The binder covers two helices, a loop and part of a strand on its target, a Clostridiaceae protein with a putative thiamin/hydroxymethyl pyrimidine-binding YkoF domain.

Target sequence: MHPVPKAPLTSCEITYFPIDAKNYLEDIDKVLEIIKSYPVTVEIGILSTTIQGSSKEIFGLLQEIYHTMDEENCNFTISVMLSNICGCDP

Starting nanobody: DVQLVESGGGLVQPGGSLRLSCAYSGSIYSLSTMDWYRQAPGKERELVAGIDVFEFDPADSTNYADSVKGRFTISRDSAKNTVYLQMNSLKPEDTAVYYCNANSPRKEGDINYWGQGTQVTVSS

Here is the predicted structure of the unmutated complex.
């Protein structure tokens, strides 16, 4: 497959901030495992994690993160930036 | 996992109406779409209507098979975790078992869930 079809992409920049967590590294690991369970491109950065995929994949993983961590009685703040610009066509 | 329970089927005269319900429960937060399919005896299962179920979608995006446009309406009540199919102006060719279907965009596990179905019969 030499030509790559242009696909609709949603870009997401996410940072998960555990608040008053007993084991905040364990909380962050759970969030990363949720992200990795989706067929998305993930780049873990120093300040944030960048995710690219379909809008259904991105909104799905955001929903799952929120509800999973909330049901585990974790306190958190999530920062999210979403874009429909893929950057693949200058 | 996700459980789906359909209800609301039955026997109705041509031109009548029925409202089908699909209650969903379990690991529902990864669901992206819910659909109604139907299967008449000896025929292939076919898509009837679909709806996006994203929590952050302010408008429910819907789609319909050509054969039901203008007669059927899909909707949801997220507070009750239920999707509805309002079927108006029913015809004998609408006779089928109607199935609820839920989809997840995750890459592993069972990403497509089906209910047991509910019978709709349109006959005089």
């Amino acid at each position: 497959m030499h030509p790559v079809p242009k696909a609709p992409l949603t870009s997401c920049e996410i940072t998960y901030f555990p608040i008053d967590a007993k084991n905040y590294l364990e909380d962050i690991d759970k969030v990363l495992e949720i992200i990795k369970s989706y067929p998305v491109t993930v780049e873990i950065g120093i300040l944030s994690t960048t995710i690219q995929g379909s809008s259904k994949e991105i909104f799905g993983l955001l929903q799952e993160i929120y509800h999973t961590m909330d049901e585990e009685n974790c306190n958190f703040t999530i920062s999210v930036m979403l874009s429909n610009i893929c950057g693949c066509d200058p | 996992d996700v459980q789906l329970v359909e209800s609301g089927g039955g026997l109705v005269q041509p031109g009548g109406s029925l409202r089908l319900s699909c209650a969903y429960s379990g690991s529902i937060y990864s669901l992206s779409t819910m659909d109604w399919y139907r299967q008449a005896p000896g025929k292939e299962r076919e898509l009837v209507a679909g709806i996006d179920v994203f929590e952050f979608d302010p408008a429910d995006s819907t789609n319909y098979a050509d054969s039901v446009k203008g007669r059927f309406t899909i909707s949801r009540d997220s507070a009750k975790n239920t999707v509805y199919l309002q079927m108006n102006s029913l015809k004998p060719e609408d006779t089928a078992v109607y199935y609820c279907n839920a989809n997840s965009p995750r890459k592993e596990g069972d990403i497509n869930y089906w209910g047991q179905g509910t019978q709709v019969t349109v006959s005089s």

All structures and changes in binding here come from computation, not measurement. Numbering runs sequentially along each chain, following no antibody scheme.

In the starting design, the first baseline, CDR1 and CDR2 meet the target helix carrying Lys56, Phe59, Gln63, His67 and Glu71. CDR3 reaches Glu57 and Glu64 on that helix, and the target's Lys36 to Pro39 stretch.

## Mutant 1

Changing tyrosine 29 to arginine, phenylalanine 56 to tyrosine and proline 105 to methionine is predicted to weaken binding. The original side chains, one per CDR, touch target residues including Glu71, Phe59 and Tyr38, respectively. The mutant cannot be placed reliably, and no single mutation can be blamed.

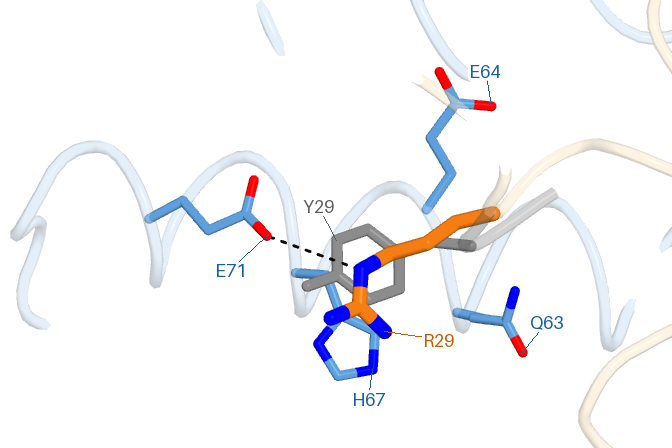
Tyrosine 29 (gray) to arginine (orange), with target Gln63, Glu64, His67 and Glu71 in blue. Each close-up shows one of several predicted models, with close polar atoms joined by dashes; only those that persist from model to model count as bonds in the text.

## Mutant 2

Phenylalanine 54 to leucine, in CDR2, is predicted to strengthen binding and becomes the baseline. Both side chains rest against target Lys56 and Phe59, so a smaller hydrophobic group may simply fit there more comfortably.

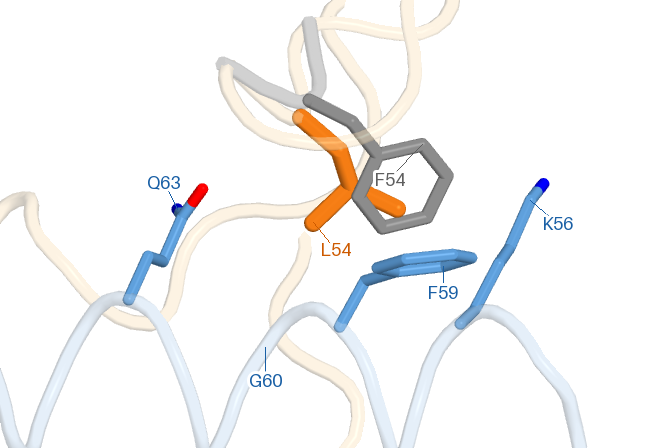
Phenylalanine 54 to leucine, beside target Lys56, Phe59, Gly60 and Gln63.

## Mutant 3

With tyrosine 29 to glycine, serine 30 to phenylalanine and lysine 107 to histidine, the design is inferior by the score. No dependable pose emerges. Losing the ring against target His67 and Glu71, or the lysine's hydrogen bond to the target's Lys36 backbone, could contribute.

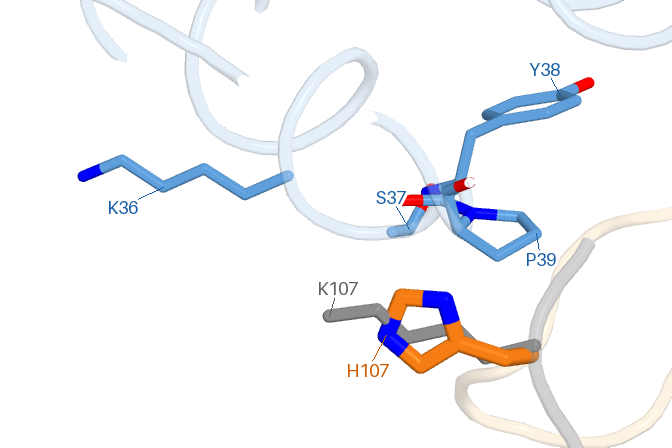
Lysine 107 to histidine, near target Lys36 through Pro39.

## Mutant 4

Serine 30 to isoleucine, methionine 34 to valine and lysine 107 to arginine together are predicted to boost binding, and all enter the baseline. Ile30 lies against target Glu64, which serine only grazes, while position 34 still makes no lasting contact. Arg107 keeps lysine's interactions and adds a hydrogen bond to the target's Tyr38 backbone, as its branched, donor-rich tip allows. Their individual contributions are unresolved.

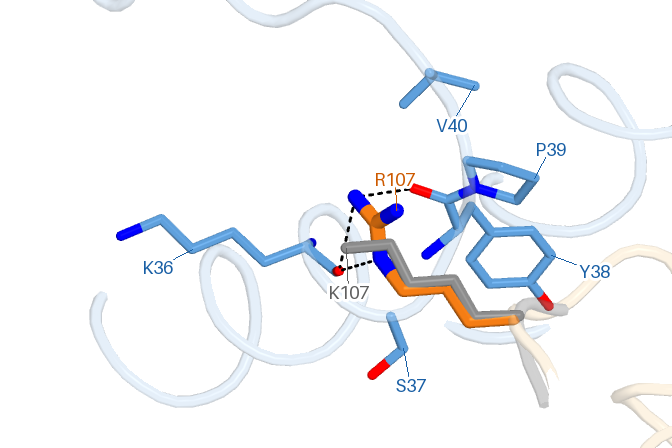
Lysine 107 to arginine, along target Lys36 through Val40.

## Mutant 5

Proline 105 to isoleucine, in CDR3, is predicted to diminish binding sharply. Either residue touches target Tyr38, Lys56 and Glu57. Elsewhere, binder Leu31 loses its backbone hydrogen bond to target Gln63 and binder Leu54 leaves target Phe59, suggesting a disturbance that spreads to the other loops.

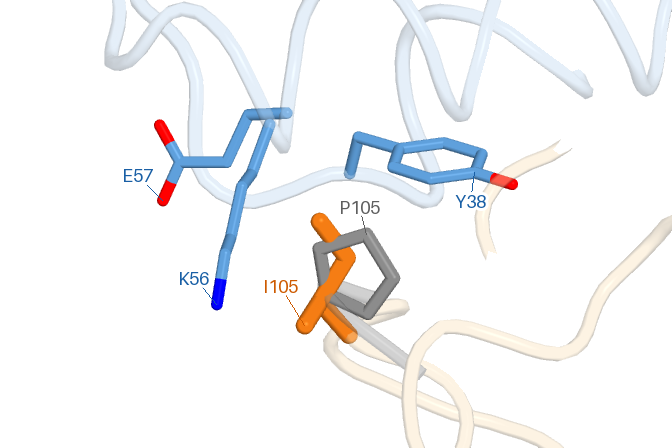
Proline 105 to isoleucine, with target Tyr38, Lys56 and Glu57.

## Mutant 6

Leucine 31 to proline, in CDR1, is far inferior by the score. The baseline's backbone hydrogen-bonds to target Gln63 here. Proline lacks an amide hydrogen and restricts the backbone, so it may distort the loop, but the pose is too uncertain to tell.

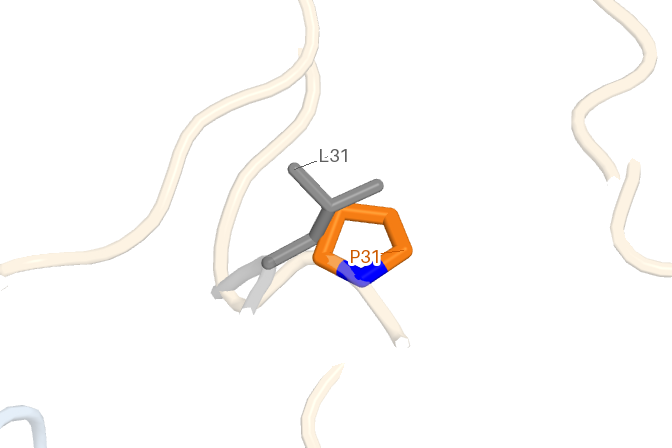
Leucine 31 to proline, with no target residue close enough to draw.

## Mutant 7

Predicted binding is essentially unchanged by proline 105 to tyrosine, and the baseline stays. The ring keeps proline's target partners, Tyr38, Lys56 and Glu57, while binder Asp52 gains contact with that lysine. Bulk alone therefore seems not to explain mutant 5.

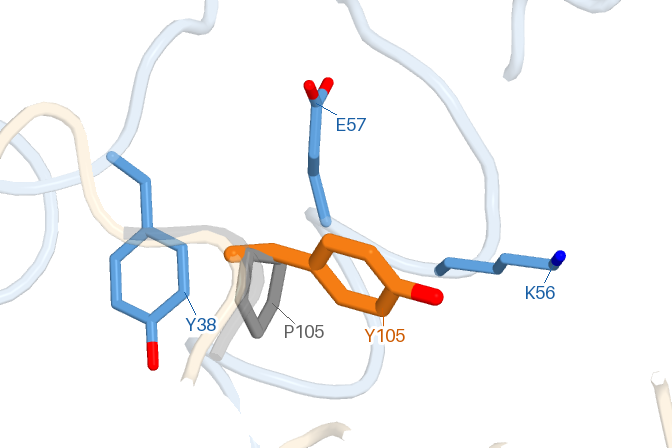
Proline 105 to tyrosine, among target Tyr38, Lys56 and Glu57.

## Mutant 8

Proline 58 to isoleucine, in CDR2, is about level with the baseline by the score and is not kept. Neither residue engages the target steadily, which fits that result.

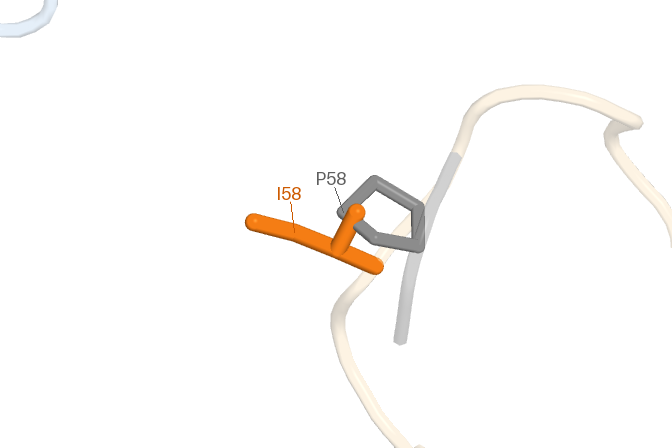
Proline 58 to isoleucine, with no target residue within drawing range.

## Mutant 9

Combining leucine 31 to isoleucine, leucine 54 to tryptophan and proline 58 to isoleucine is predicted to weaken binding. Position 31 loses its backbone hydrogen bond to target Gln63, while Trp54 spreads onto target Ser55 as well as Lys56 and Phe59. Since Ile58 alone is neutral, the lost bond or the bulky indole is the likelier cause.

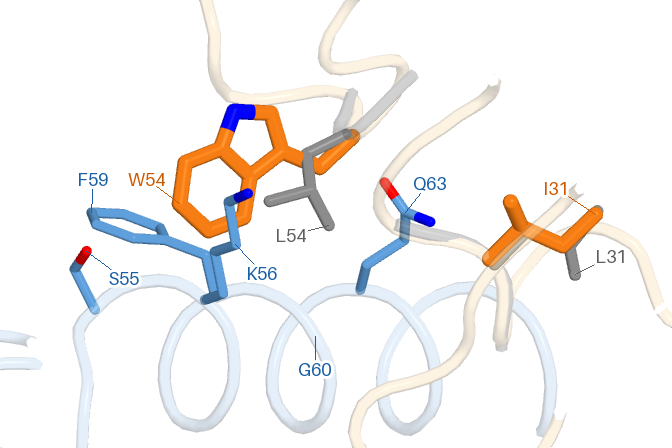
Leucine 54 to tryptophan and leucine 31 to isoleucine, near target Ser55, Lys56, Phe59 and Gln63.

## Mutant 10

Asparagine 103 to valine is superior by the score and joins the baseline. This CDR3 position has no stable target contact before or after, so the effect is presumably indirect. Binder Ser32 and Thr33 now reach target Lys56, and binder Tyr29 meets target Glu64, although binder Pro105 withdraws from target Lys56 and Glu57.

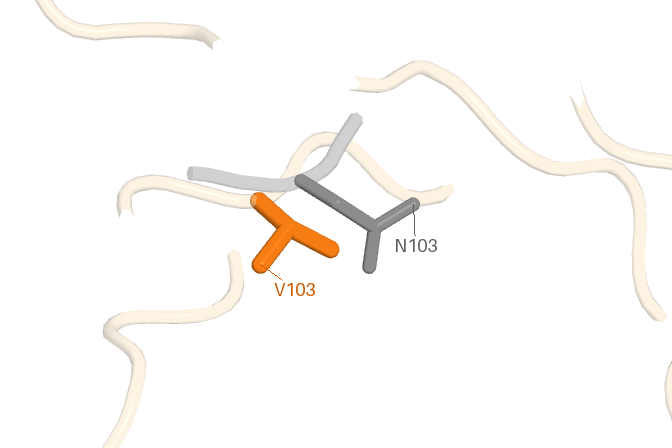
Asparagine 103 to valine, with no target residue near enough to show.

## Mutant 11

Tyrosine 29 to tryptophan, phenylalanine 56 to valine and proline 105 to alanine are jointly predicted to weaken binding greatly. Trp29 trades hydrogen bonds with target Gln63 and Glu71 for one with Thr68. Binder Val56 covers less of the helix, and Ala105 only skims target Tyr38 and Pro39. Any of these losses could matter.

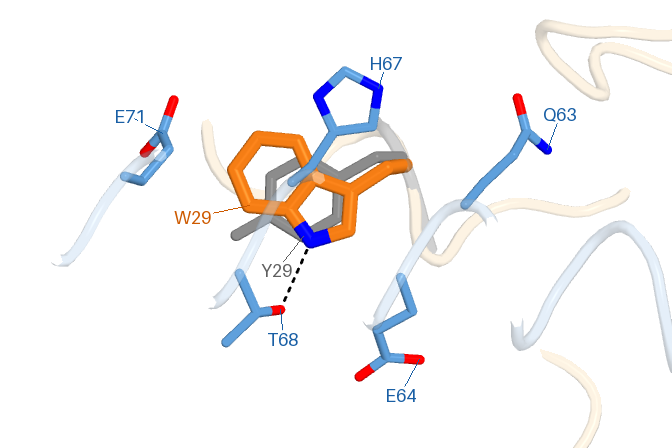
Tyrosine 29 to tryptophan, beside target Gln63, Glu64, His67, Thr68 and Glu71.

## Mutant 12

Leucine 54 to glutamine is predicted to diminish binding. Glutamine keeps contact with target Lys56 but not Phe59, whose ring probably prefers a nonpolar neighbor. The binder also shifts, and its Tyr29 loses the hydrogen bonds to target Gln63 and Glu71.

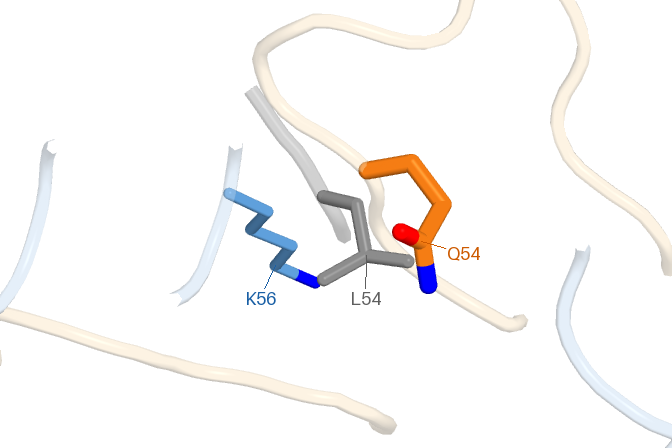
Leucine 54 to glutamine beside target Lys56, with the old binder overlaid on the new pose.

## Mutant 13

The combination of isoleucine 30 to lysine, threonine 33 to aspartate and proline 105 to isoleucine is predicted to strengthen binding, giving a new baseline. Lys30 stays against target Glu64, Asp33 adds a salt bridge to target Lys56, and Ile105 extends beyond target Tyr38 and Pro39 to Lys56 and Glu57. Charge pairing plausibly helps, though no mutation is isolated. Ile105 is costly in mutant 5, so its effect may depend on its companions or on binder Val103.

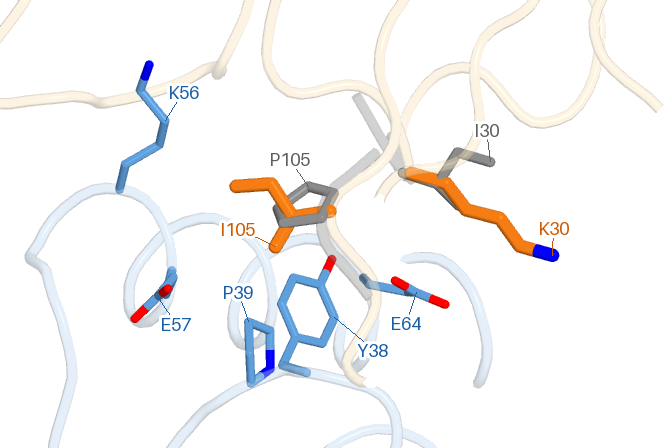
Proline 105 to isoleucine and isoleucine 30 to lysine, with target Tyr38, Pro39, Lys56, Glu57 and Glu64.

## Mutant 14

Alone, tyrosine 29 to arginine is markedly inferior by the score. Arginine forms a salt bridge with target Glu71, but gives up contact with target Glu64 and the backbone hydrogen bond to Gln63. Even with another new bridge, from binder Lys30 to target Glu64, charge apparently cannot replace the tyrosine's fit.

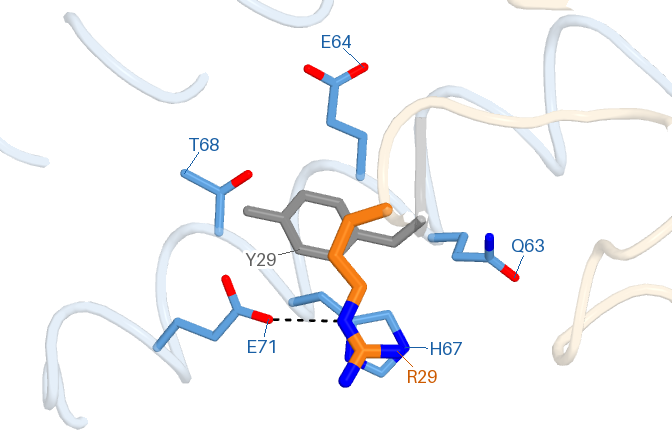
Tyrosine 29 to arginine, facing target Gln63, Glu64, His67, Thr68 and Glu71.

## Mutant 15

Changing leucine 31 to valine, isoleucine 105 to valine and arginine 107 to aspartate is predicted to diminish binding severely. There is no trustworthy pose to inspect. Aspartate is one suspect, since its side chain cannot donate arginine's hydrogen bonds to the target backbone at Lys36, Tyr38 and Val40.

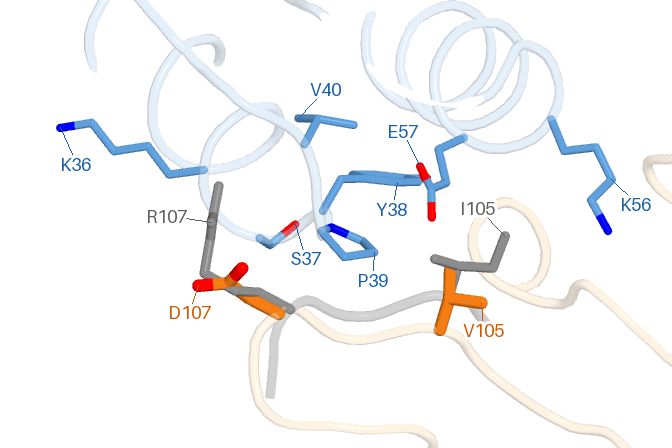
Arginine 107 to aspartate and isoleucine 105 to valine, with target Lys36 through Val40, Lys56 and Glu57.

## Mutant 16

Arginine 107 to phenylalanine is predicted to weaken binding. Packing against target Tyr38 and Pro39 survives, as does the main-chain hydrogen bond with target Ser37. The side chain's bonds to the target backbone disappear, suggesting that they are arginine's advantage.

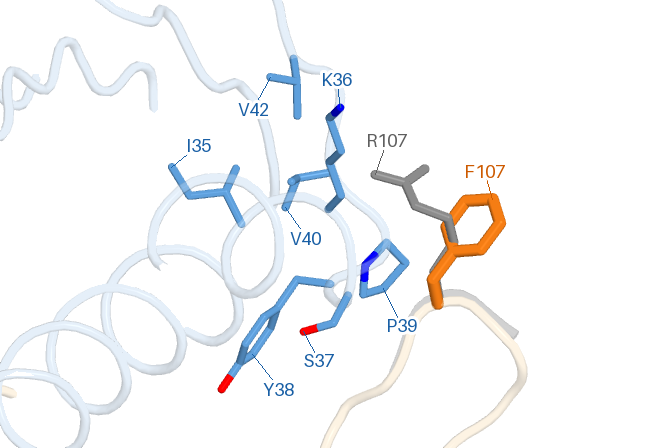
Arginine 107 to phenylalanine, near target Ile35 through Val40 and Val42.

## Mutant 17

Proline 58 to threonine makes little difference to predicted binding, so proline stays. In this baseline it touches target Phe59 and threonine does not, so that contact appears dispensable.

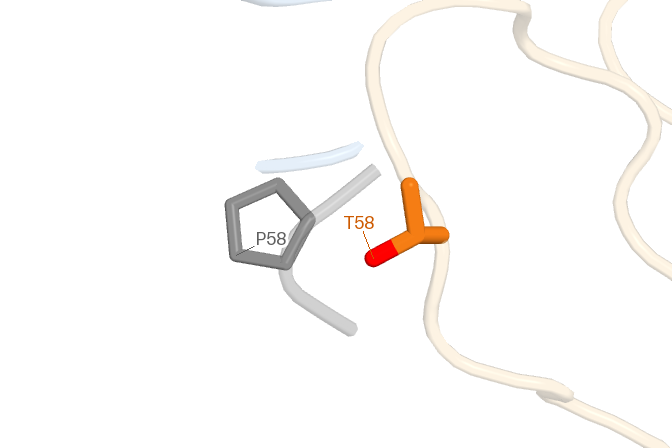
Proline 58 to threonine, with the old binder overlaid on the new pose and no target residue close enough to draw.

## Mutant 18

Serine 32 to tryptophan, in CDR1, is greatly inferior by the score. Both residues touch target Lys56, but binder Ile105 now loses contact with it. The indole may crowd a spot where the binder's loops converge.

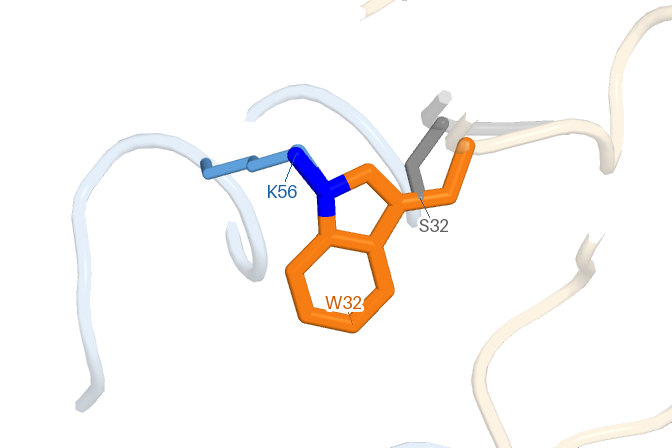
Serine 32 to tryptophan, next to target Lys56.

## The final design

Mutant 13 is the best overall, predicted to bind far more strongly than the start. It carries Lys30, Asp33, Val34, Leu54, Val103, Ile105 and Arg107.

Final sequence: DVQLVESGGGLVQPGGSLRLSCAYSGSIYKLSDVDWYRQAPGKERELVAGIDVLEFDPADSTNYADSVKGRFTISRDSAKNTVYLQMNSLKPEDTAVYYCNAVSIRREGDINYWGQGTQVTVSS

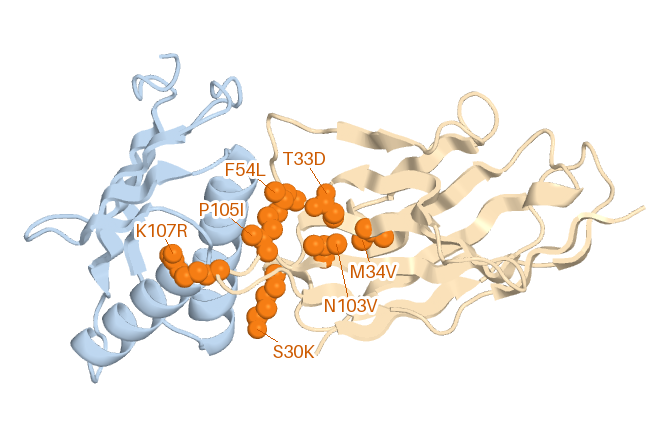
The final complex, with the target pale blue, the binder pale orange and side chains that differ from the start as orange spheres.

Along the target helix, the predictions favor tyrosine at binder position 29, lying on target His67 and hydrogen-bonding to Glu71. Around target Lys56, they favor a medium-sized hydrophobic residue at binder position 54, a small one at 32 and, less certainly, an acid at 33. The target's exposed backbone from Lys36 to Val40 suits arginine's long hydrogen-bond donor at binder position 107, and valine at 103 seems to help indirectly.

The modelled interface also retains binder Phe56 on target Phe59, binder Glu55 bonded to target His67 and binder Arg106 paired with target Glu64, though none is tested alone. Binder position 58 is tolerant, while 105 appears to depend on context. The predictions argue against proline at 31, tryptophan at 32, glutamine at 54, trading Tyr29 for a salt bridge, or giving up Arg107's hydrogen bonds for aromatic packing.